Student: A tryptophan stands out on a strand near the start of this target, the methylated-DNA--protein-cysteine methyltransferase from Thermoprotei. How does a 63-residue minibinder fit around it?

Target: MTLIVWDVEKNVVRKARREDLYEAIYMITQLIPLGRVTSYKNISEILGVNPRLIGQALKNNDKPIIIPCHRVIASNGYLKNYSRGGIVVKKKLLVLEGVIVKGEKVSRKYFIDLKKILS

Starting binder: MLEVFLELRKMLKERGVKPSSVIIANEQHIKETGKKIIIIALKEEDPEETKRIIDEVYKKLLQ

The predicted pose of the binder on its target:
């Protein structure tokens, strides 16, 4: 998988570097609607990158809420840690958005497949 | 941005280039970064044809 980055106004075209991968992950994360979730695996499949890199990029997100990394969870429905106050804050944010969280798990009905939005 | 995106997709299709995804910066991302970015994910295709198509779209719509 090769990612090409086009800065439209400057007409700069290049292969993605590490910082571009983080930006791509944030751009995709911003597509997750309020009240829905997706998985690290789903984003990994779109970009062709390791799910660990997805987790690392989201951990380094310096604009929480604007880039809604709390909406990205494990594909089995369990919440993972959240750098801005851990699982407690992640759960509270999801509940505020109308997502039912039982213990640390979210039902499949809240999952969105971003590949279907992008195609 | 939408016009550029649609023309890019049209030309990719016409030239037989099939990206696995094309990701466009939304208004929030543009507001936060000041950048208008499109990302094209290619599985095993030569990126050089895609780069030529991008240049053609730019010349047609943005020159």
């Amino acid at each position: 998988m090769t990612l090409i980055v086009w800065d439209v106004e400057k007409n700069v075209v290049r292969k993605a570097r590490r910082e571009d991968l983080y930006e791509a992950i944030y751009m995709i994360t911003q597509l997750i609607p309020l009240g829905r979730v997706t998985s690290y695996k789903n984003i990994s499949e779109i970009l062709g990158v390791n799910p660990r890199l997805i987790g690392q990029a989201l951990k380094n997100n310096d604009k929480p809420i604007i880039i809604p990394c709390h909406r990205v969870i494990a594909s089995n429905g369990y919440l993972k840690n959240y750098s801005r106050g851990g699982i407690v804050v992640k759960k509270k944010l999801l509940v505020l958005e109308g997502v039912i969280v039982k213990g640390e798990k979210v039902s499949r009905k809240y999952f969105i497949d971003l590949k279907k939005i992008l195609s | 941005m939408l016009e550029v995106f649609l023309e890019l997709r049209k030309m990719l299709k016409e030239r037989g280039v099939k990206p696995s995804s094309v990701i466009i910066a939304n208004e929030q991302h543009i507001k936060e970064t000041g950048k208008k970015i499109i990302i094209i994910a290619l599985k095993e295709e030569d990126p050089e044809e895609t780069k030529r198509i991008i240049d053609e779209v730019y010349k047609k719509l943005l020159q």

Tutor: That is the target's W6, and binder residues V4, L8, I38, I54 and V57 gather around it. The binder's second strand pairs with the target strand from T2 to V8. Every structure and outcome here comes from prediction, with no binding measured.

Student: What happens with K to S at position 43 and D to T at position 55?

Tutor: The binder's loop residue K43 rests against target M1, while D55, in its third helix, only grazes target N11. Predicted binding is about the same, so neither swap is kept. S43 makes a backbone hydrogen bond with target M1, and T55 has no lasting contact.

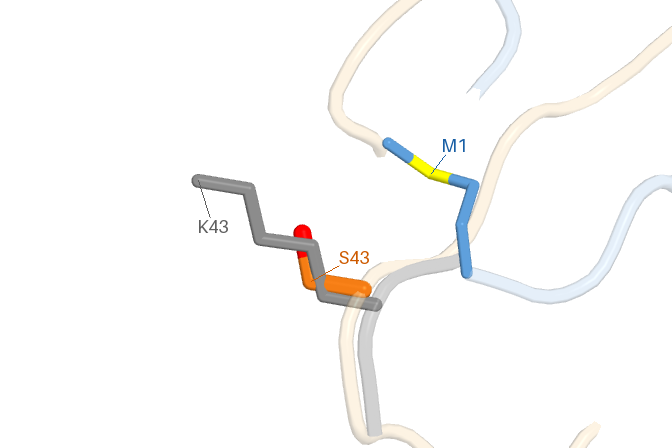
K to S at position 43 beside target M1, with the old side chain gray, the new one orange and the target blue. Here and below, any dashes link polar atoms that lie close in one sampled model; some don't hold up in repeat predictions, and the text doesn't count them.

Student: And S to N at position 20?

Tutor: S20, on the binder's first strand, touches target M1. Computed binding goes up, making this the best design so far. N20 keeps that contact and hydrogen bonds to target K115 and the backbone of E45 and I46. Its longer amide, both donor and acceptor, probably reaches partners that serine cannot.

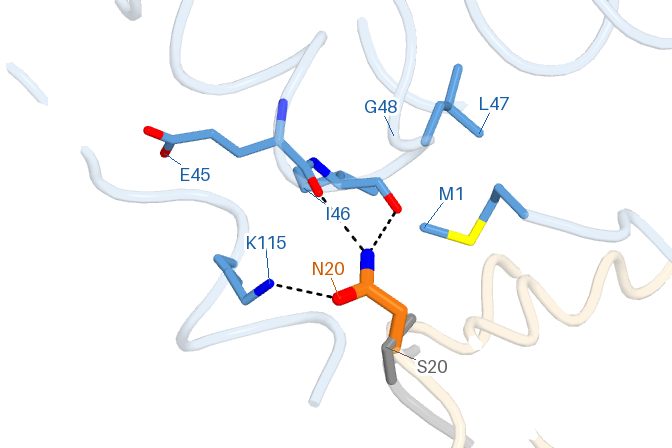
S to N at position 20, with target M1, E45, I46 and K115.

Student: What about I to T at position 40?

Tutor: I40, on the binder's second strand, meets target I4 through both backbone and side chain. Predicted binding is far weaker, and isoleucine stays. The binder cannot be placed reliably, so there are no contacts to read. A small polar side chain may suit this greasy spot poorly.

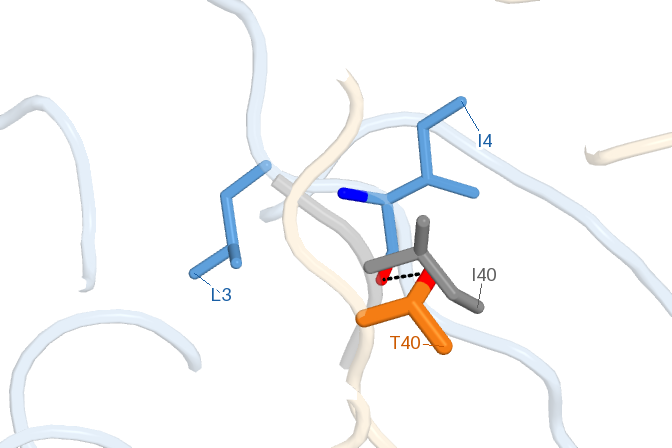
I to T at position 40, with target L3 and I4.

Student: How does I to K at position 54 fare?

Tutor: From the binder's third helix, I54 presses on target W6 and V13. Computed binding drops sharply, and the swap is discarded. K54 touches target I4 and V13 but leaves W6. Losing the ring contact and bringing charge into a nonpolar patch probably both hurt.

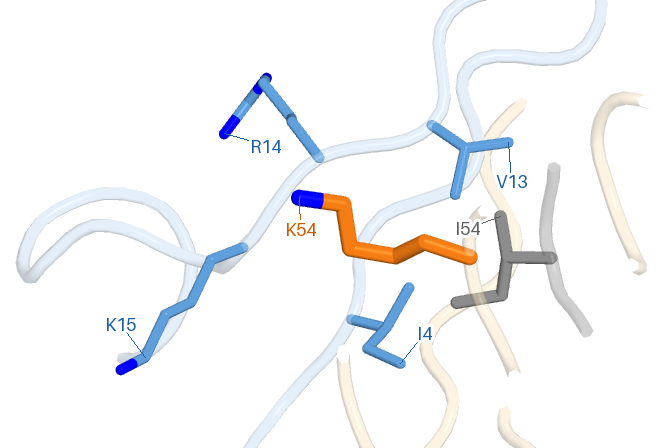
I to K at position 54 near target I4 and V13, with the old binder laid onto the new pose.

Student: Suppose we combine H to W at position 29 with T to M at position 50?

Tutor: H29, in the binder's second helix, hydrogen bonds to target E23 and Q30 and touches M27; binder T50 touches target I4. Computed binding holds roughly level, so neither is adopted. W29 spreads over target E23, Y26, M27, Q30 and I67 without those hydrogen bonds, while M50 loses steady contact. Gains and losses may cancel.

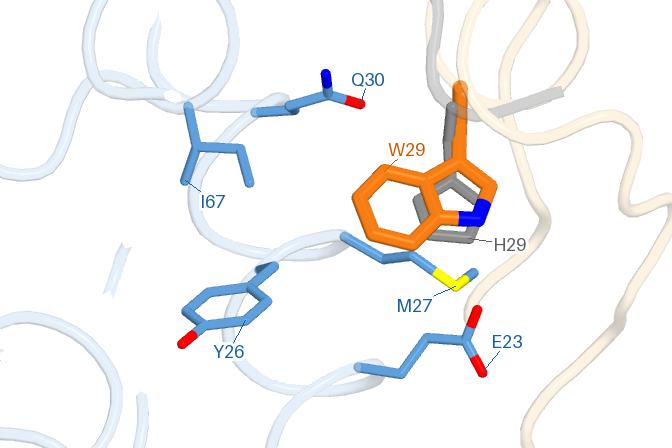
H to W at position 29, with target E23, Y26, M27, Q30 and I67.

Student: What does K to R at position 43 do?

Tutor: It replaces the lysine lying against target M1. Predicted binding is weaker, so lysine remains. R43 still touches M1, but binder L42 loses its packing against target I4, and binder R9 its bond to target S119. Since serine was tolerated, arginine's bulkier tip may be unsettling the fit.

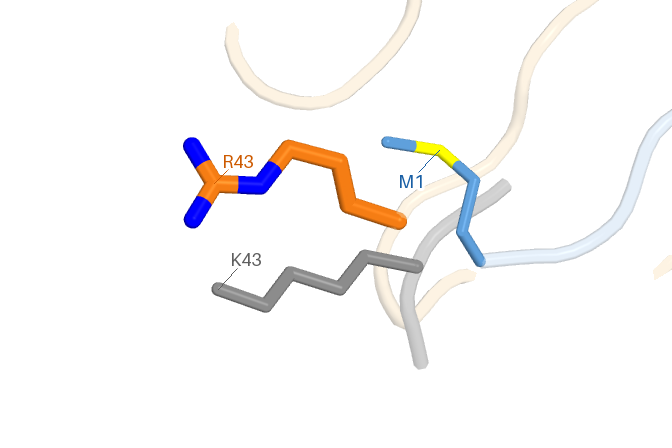
K to R at position 43, beside target M1.

Student: And I to P at position 24?

Tutor: I24, on the binder's first strand, only brushes target M27 and L31. This variant has stronger predicted binding and becomes the best design so far. P24 also makes little contact, but binder N20 gains a backbone hydrogen bond to target S119, and binder I37 reaches target W6 and E23. Proline's own contacts don't explain the gain; it may stiffen a useful backbone shape.

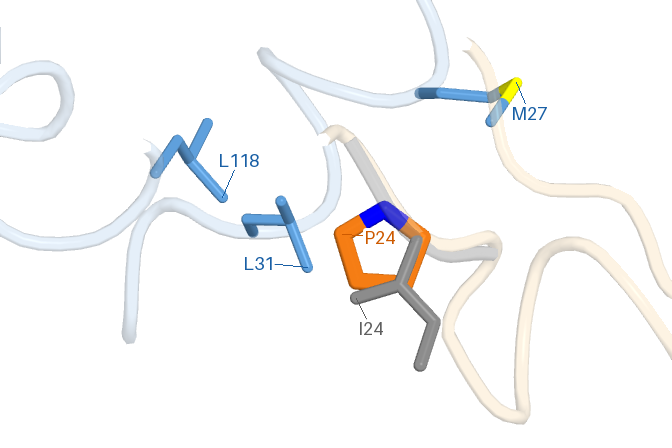
I to P at position 24, with target M27, L31 and L118.

Student: What comes of I to Y at position 54?

Tutor: The isoleucine sits against target W6 and V13. Computed binding goes down a long way, so I54 stays. Like lysine, tyrosine touches target I4 and V13 and gives up W6, suggesting that a compact nonpolar side chain fits best beside that ring.

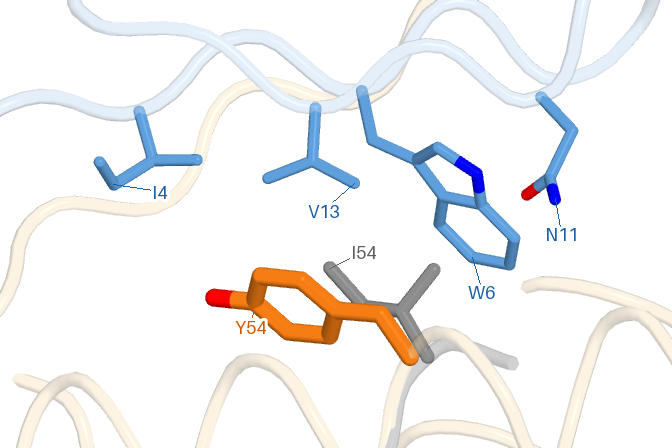
I to Y at position 54, with target I4, W6, N11 and V13.

Student: And I to Y at position 40?

Tutor: Binder I40 pairs with and leans on target I4. Predicted binding is much weaker, and the swap is dropped. Y40 keeps both interactions, though binder R9, N20 and S21 lose contacts with the target's tail, I117 to S119. Local contacts don't settle why; either bulk or the hydroxyl could be responsible.

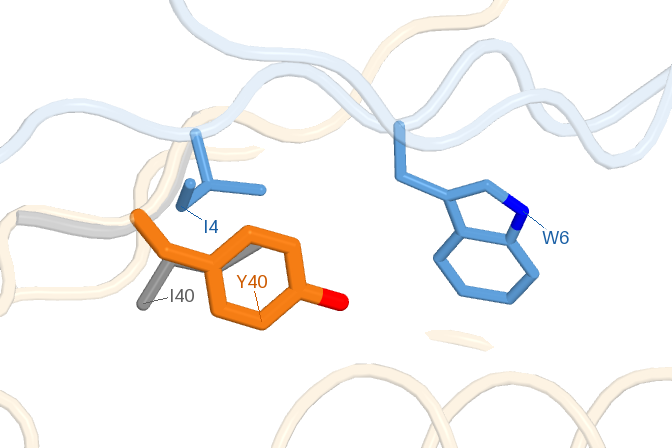
I to Y at position 40, with target I4 and W6.

Student: How about F to Y at position 5 with R to L at position 9?

Tutor: Both lie in the binder's first helix, where F5 skims target I117 and R9 hydrogen bonds to the backbone of target I117 and S119. Computed binding falls steeply, and neither is kept. Y5 bonds to the backbone of target L118, but L9 finds no steady partner, and binder V22 loses its backbone pairing with L118. A loosened hold on the tail is the likely cost, though neither swap can be blamed alone.

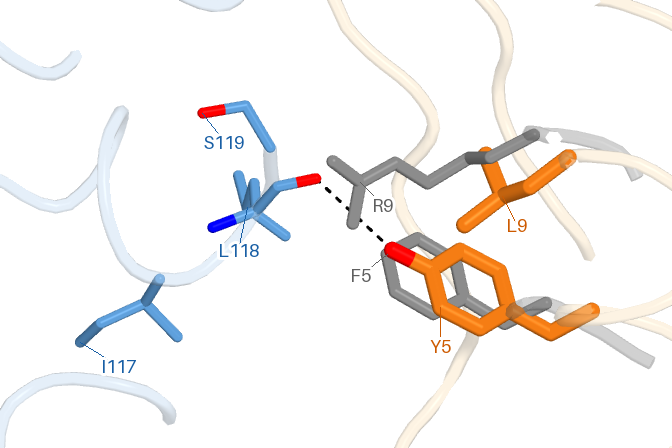
R to L at position 9 and F to Y at position 5, with target I117, L118 and S119.

Student: What about I to M at position 39 plus L to R at position 42?

Tutor: On the binder's second strand, I39 nestles against target A24 and M27, and L42 pairs with the backbone of target T2. Predicted binding is far weaker, so both originals stay. No dependable arrangement of the complex emerges. Either swap might disturb the strand's fit.

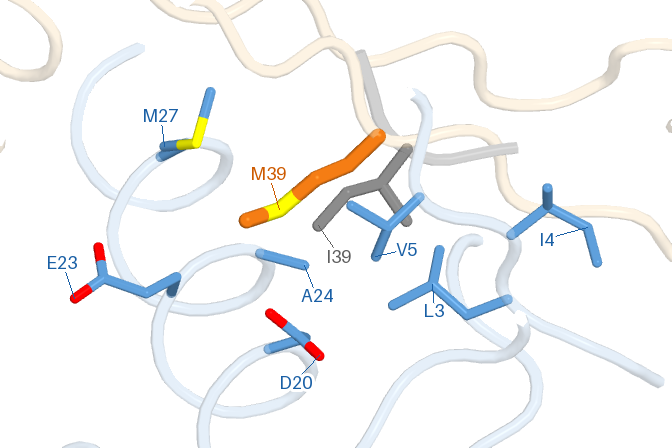
I to M at position 39, with target L3, V5, A24 and M27 among its neighbors.

Student: And I to A at position 37 with Y to K at position 58?

Tutor: Binder I37, on that strand, contacts target W6, E23 and M27; Y58, in the third helix, contacts target W6 and N11. The pair sends computed binding far down and is set aside. A37 hardly reaches the target, whereas K58 keeps its partners and adds a hydrogen bond to N11. Lost packing at 37 is plausible, but this variant cannot separate the swaps.

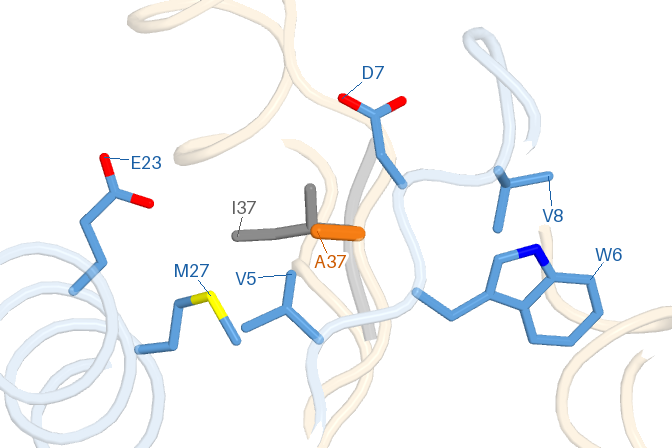
I to A at position 37, with target V5, W6, D7, E23 and M27.

Student: What happens with K to W at position 35?

Tutor: K35, in a binder loop, forms a salt bridge with target E23. Predicted binding becomes much weaker, so lysine is retained. W35 makes no stable target contact, which suggests that the charge pair matters and the ring offers nothing in return.

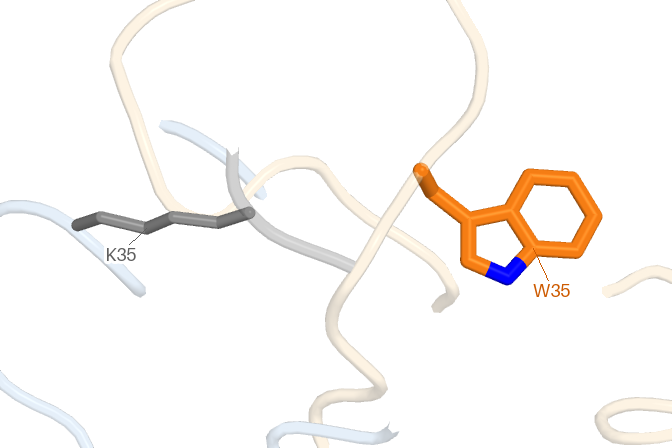
K to W at position 35, with the old binder laid onto the new pose and no target residue close enough to draw.

Student: How do F to W at position 5 and N to P at position 26 fare together?

Tutor: Binder F5 grazes target I117, and loop residue N26 touches target L31 and bonds to the backbone of Q30. Computed binding goes up, and both join the best design so far. W5 lies against target L118, while P26 covers target M27, Q30 and L31. Added nonpolar contact at either site could explain it.

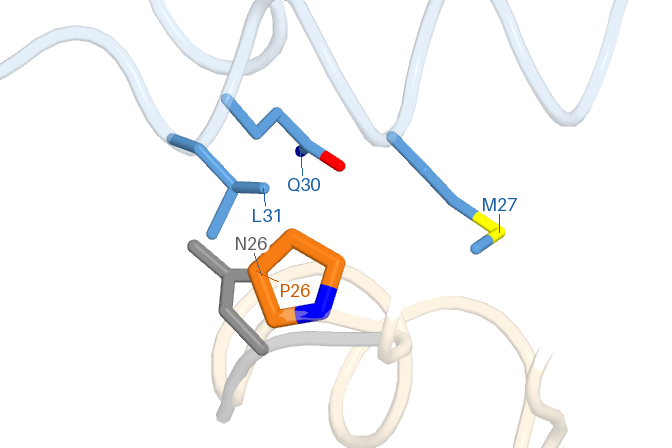
N to P at position 26, with target M27, Q30 and L31.

Student: And K to P at position 36?

Tutor: The binder's loop residue K36 pairs with the backbone of target V8 and forms a salt bridge with E9. Predicted binding hardly changes, and the swap is not carried forward. P36 keeps the backbone bond and still touches E9, so this salt bridge seems dispensable.

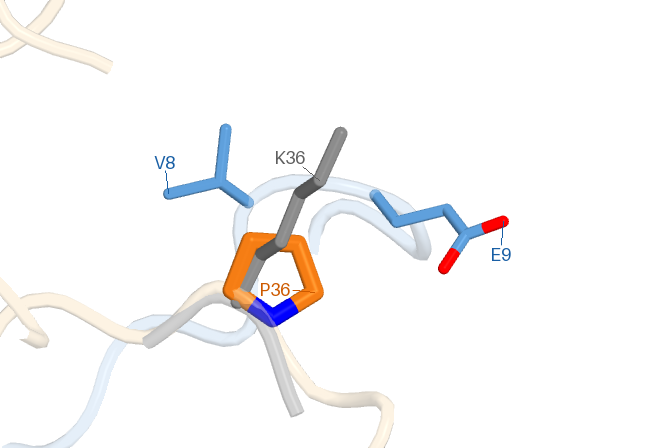
K to P at position 36, with target V8 and E9.

Student: What about P to I at position 47?

Tutor: P47, in the binder's third helix, is only just in reach of target I4. Computed binding stays about level, so proline remains. I47 contacts target T2 and I4, but binder A41 and K43 lose target M1, perhaps offsetting that.

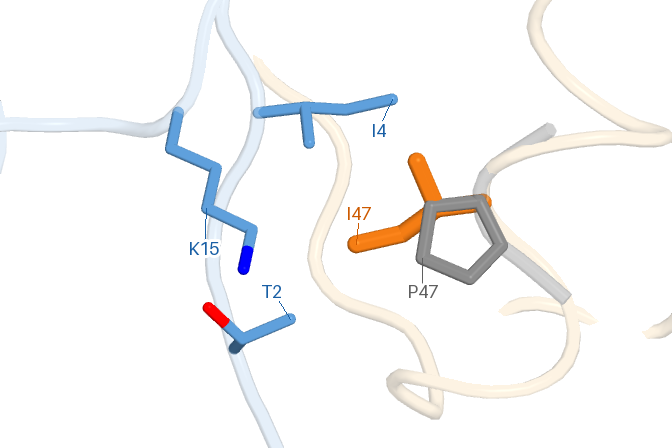
P to I at position 47, with target T2, I4 and K15.

Student: And I to F at position 40?

Tutor: I40 still holds target I4 by backbone and side chain. Predicted binding is essentially unchanged, and isoleucine stays. F40 preserves both interactions and also touches target W6. Since this ring fits, the trouble with tyrosine and threonine was probably their polar hydroxyl.

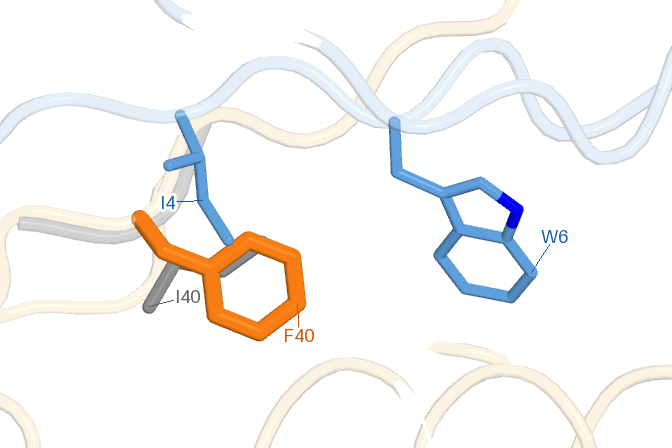
I to F at position 40, with target I4 and W6.

Student: Which design comes out best overall?

Tutor: The one with F to W at position 5, S to N at position 20, I to P at position 24 and N to P at position 26. Its predicted binding is far stronger than the starting binder's, and its interface is modelled with confidence.

Its sequence: MLEVWLELRKMLKERGVKPNSVIPAPEQHIKETGKKIIIIALKEEDPEETKRIIDEVYKKLLQ

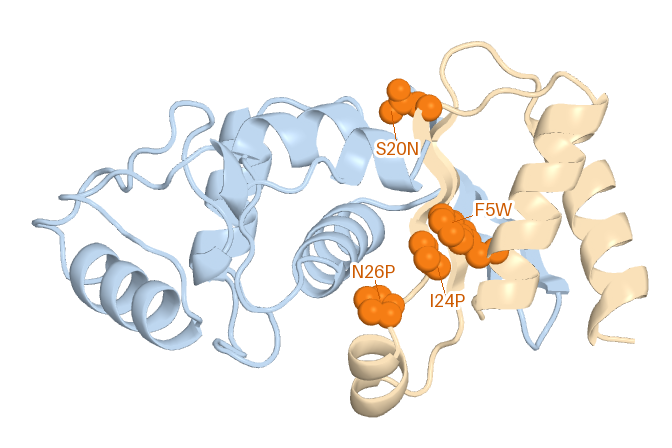
The whole final complex, with the target pale blue, the binder pale orange and side chains that differ from the start as orange spheres.

Student: So what does this target want from a binder?

Tutor: The predictions favor a binder strand paired with target T2 to V8 and backed by nonpolar side chains: isoleucine or phenylalanine at 40, and isoleucine at 54 against target W6. They also favor an amide at binder position 20 for hydrogen bonding, proline at 24, and lysine at 35 facing target E23. Evidence from paired swaps, which is less specific, supports binder W5 and R9 along the target's tail, P26 against target M27, Q30 and L31, and keeping binder I37, I39, L42 and Y58. They disfavor hydroxyl-bearing side chains at 40, lysine or tyrosine at 54, tryptophan at 35 and arginine at 43. Extra contact alone, as with binder W29 or I47, need not raise computed binding.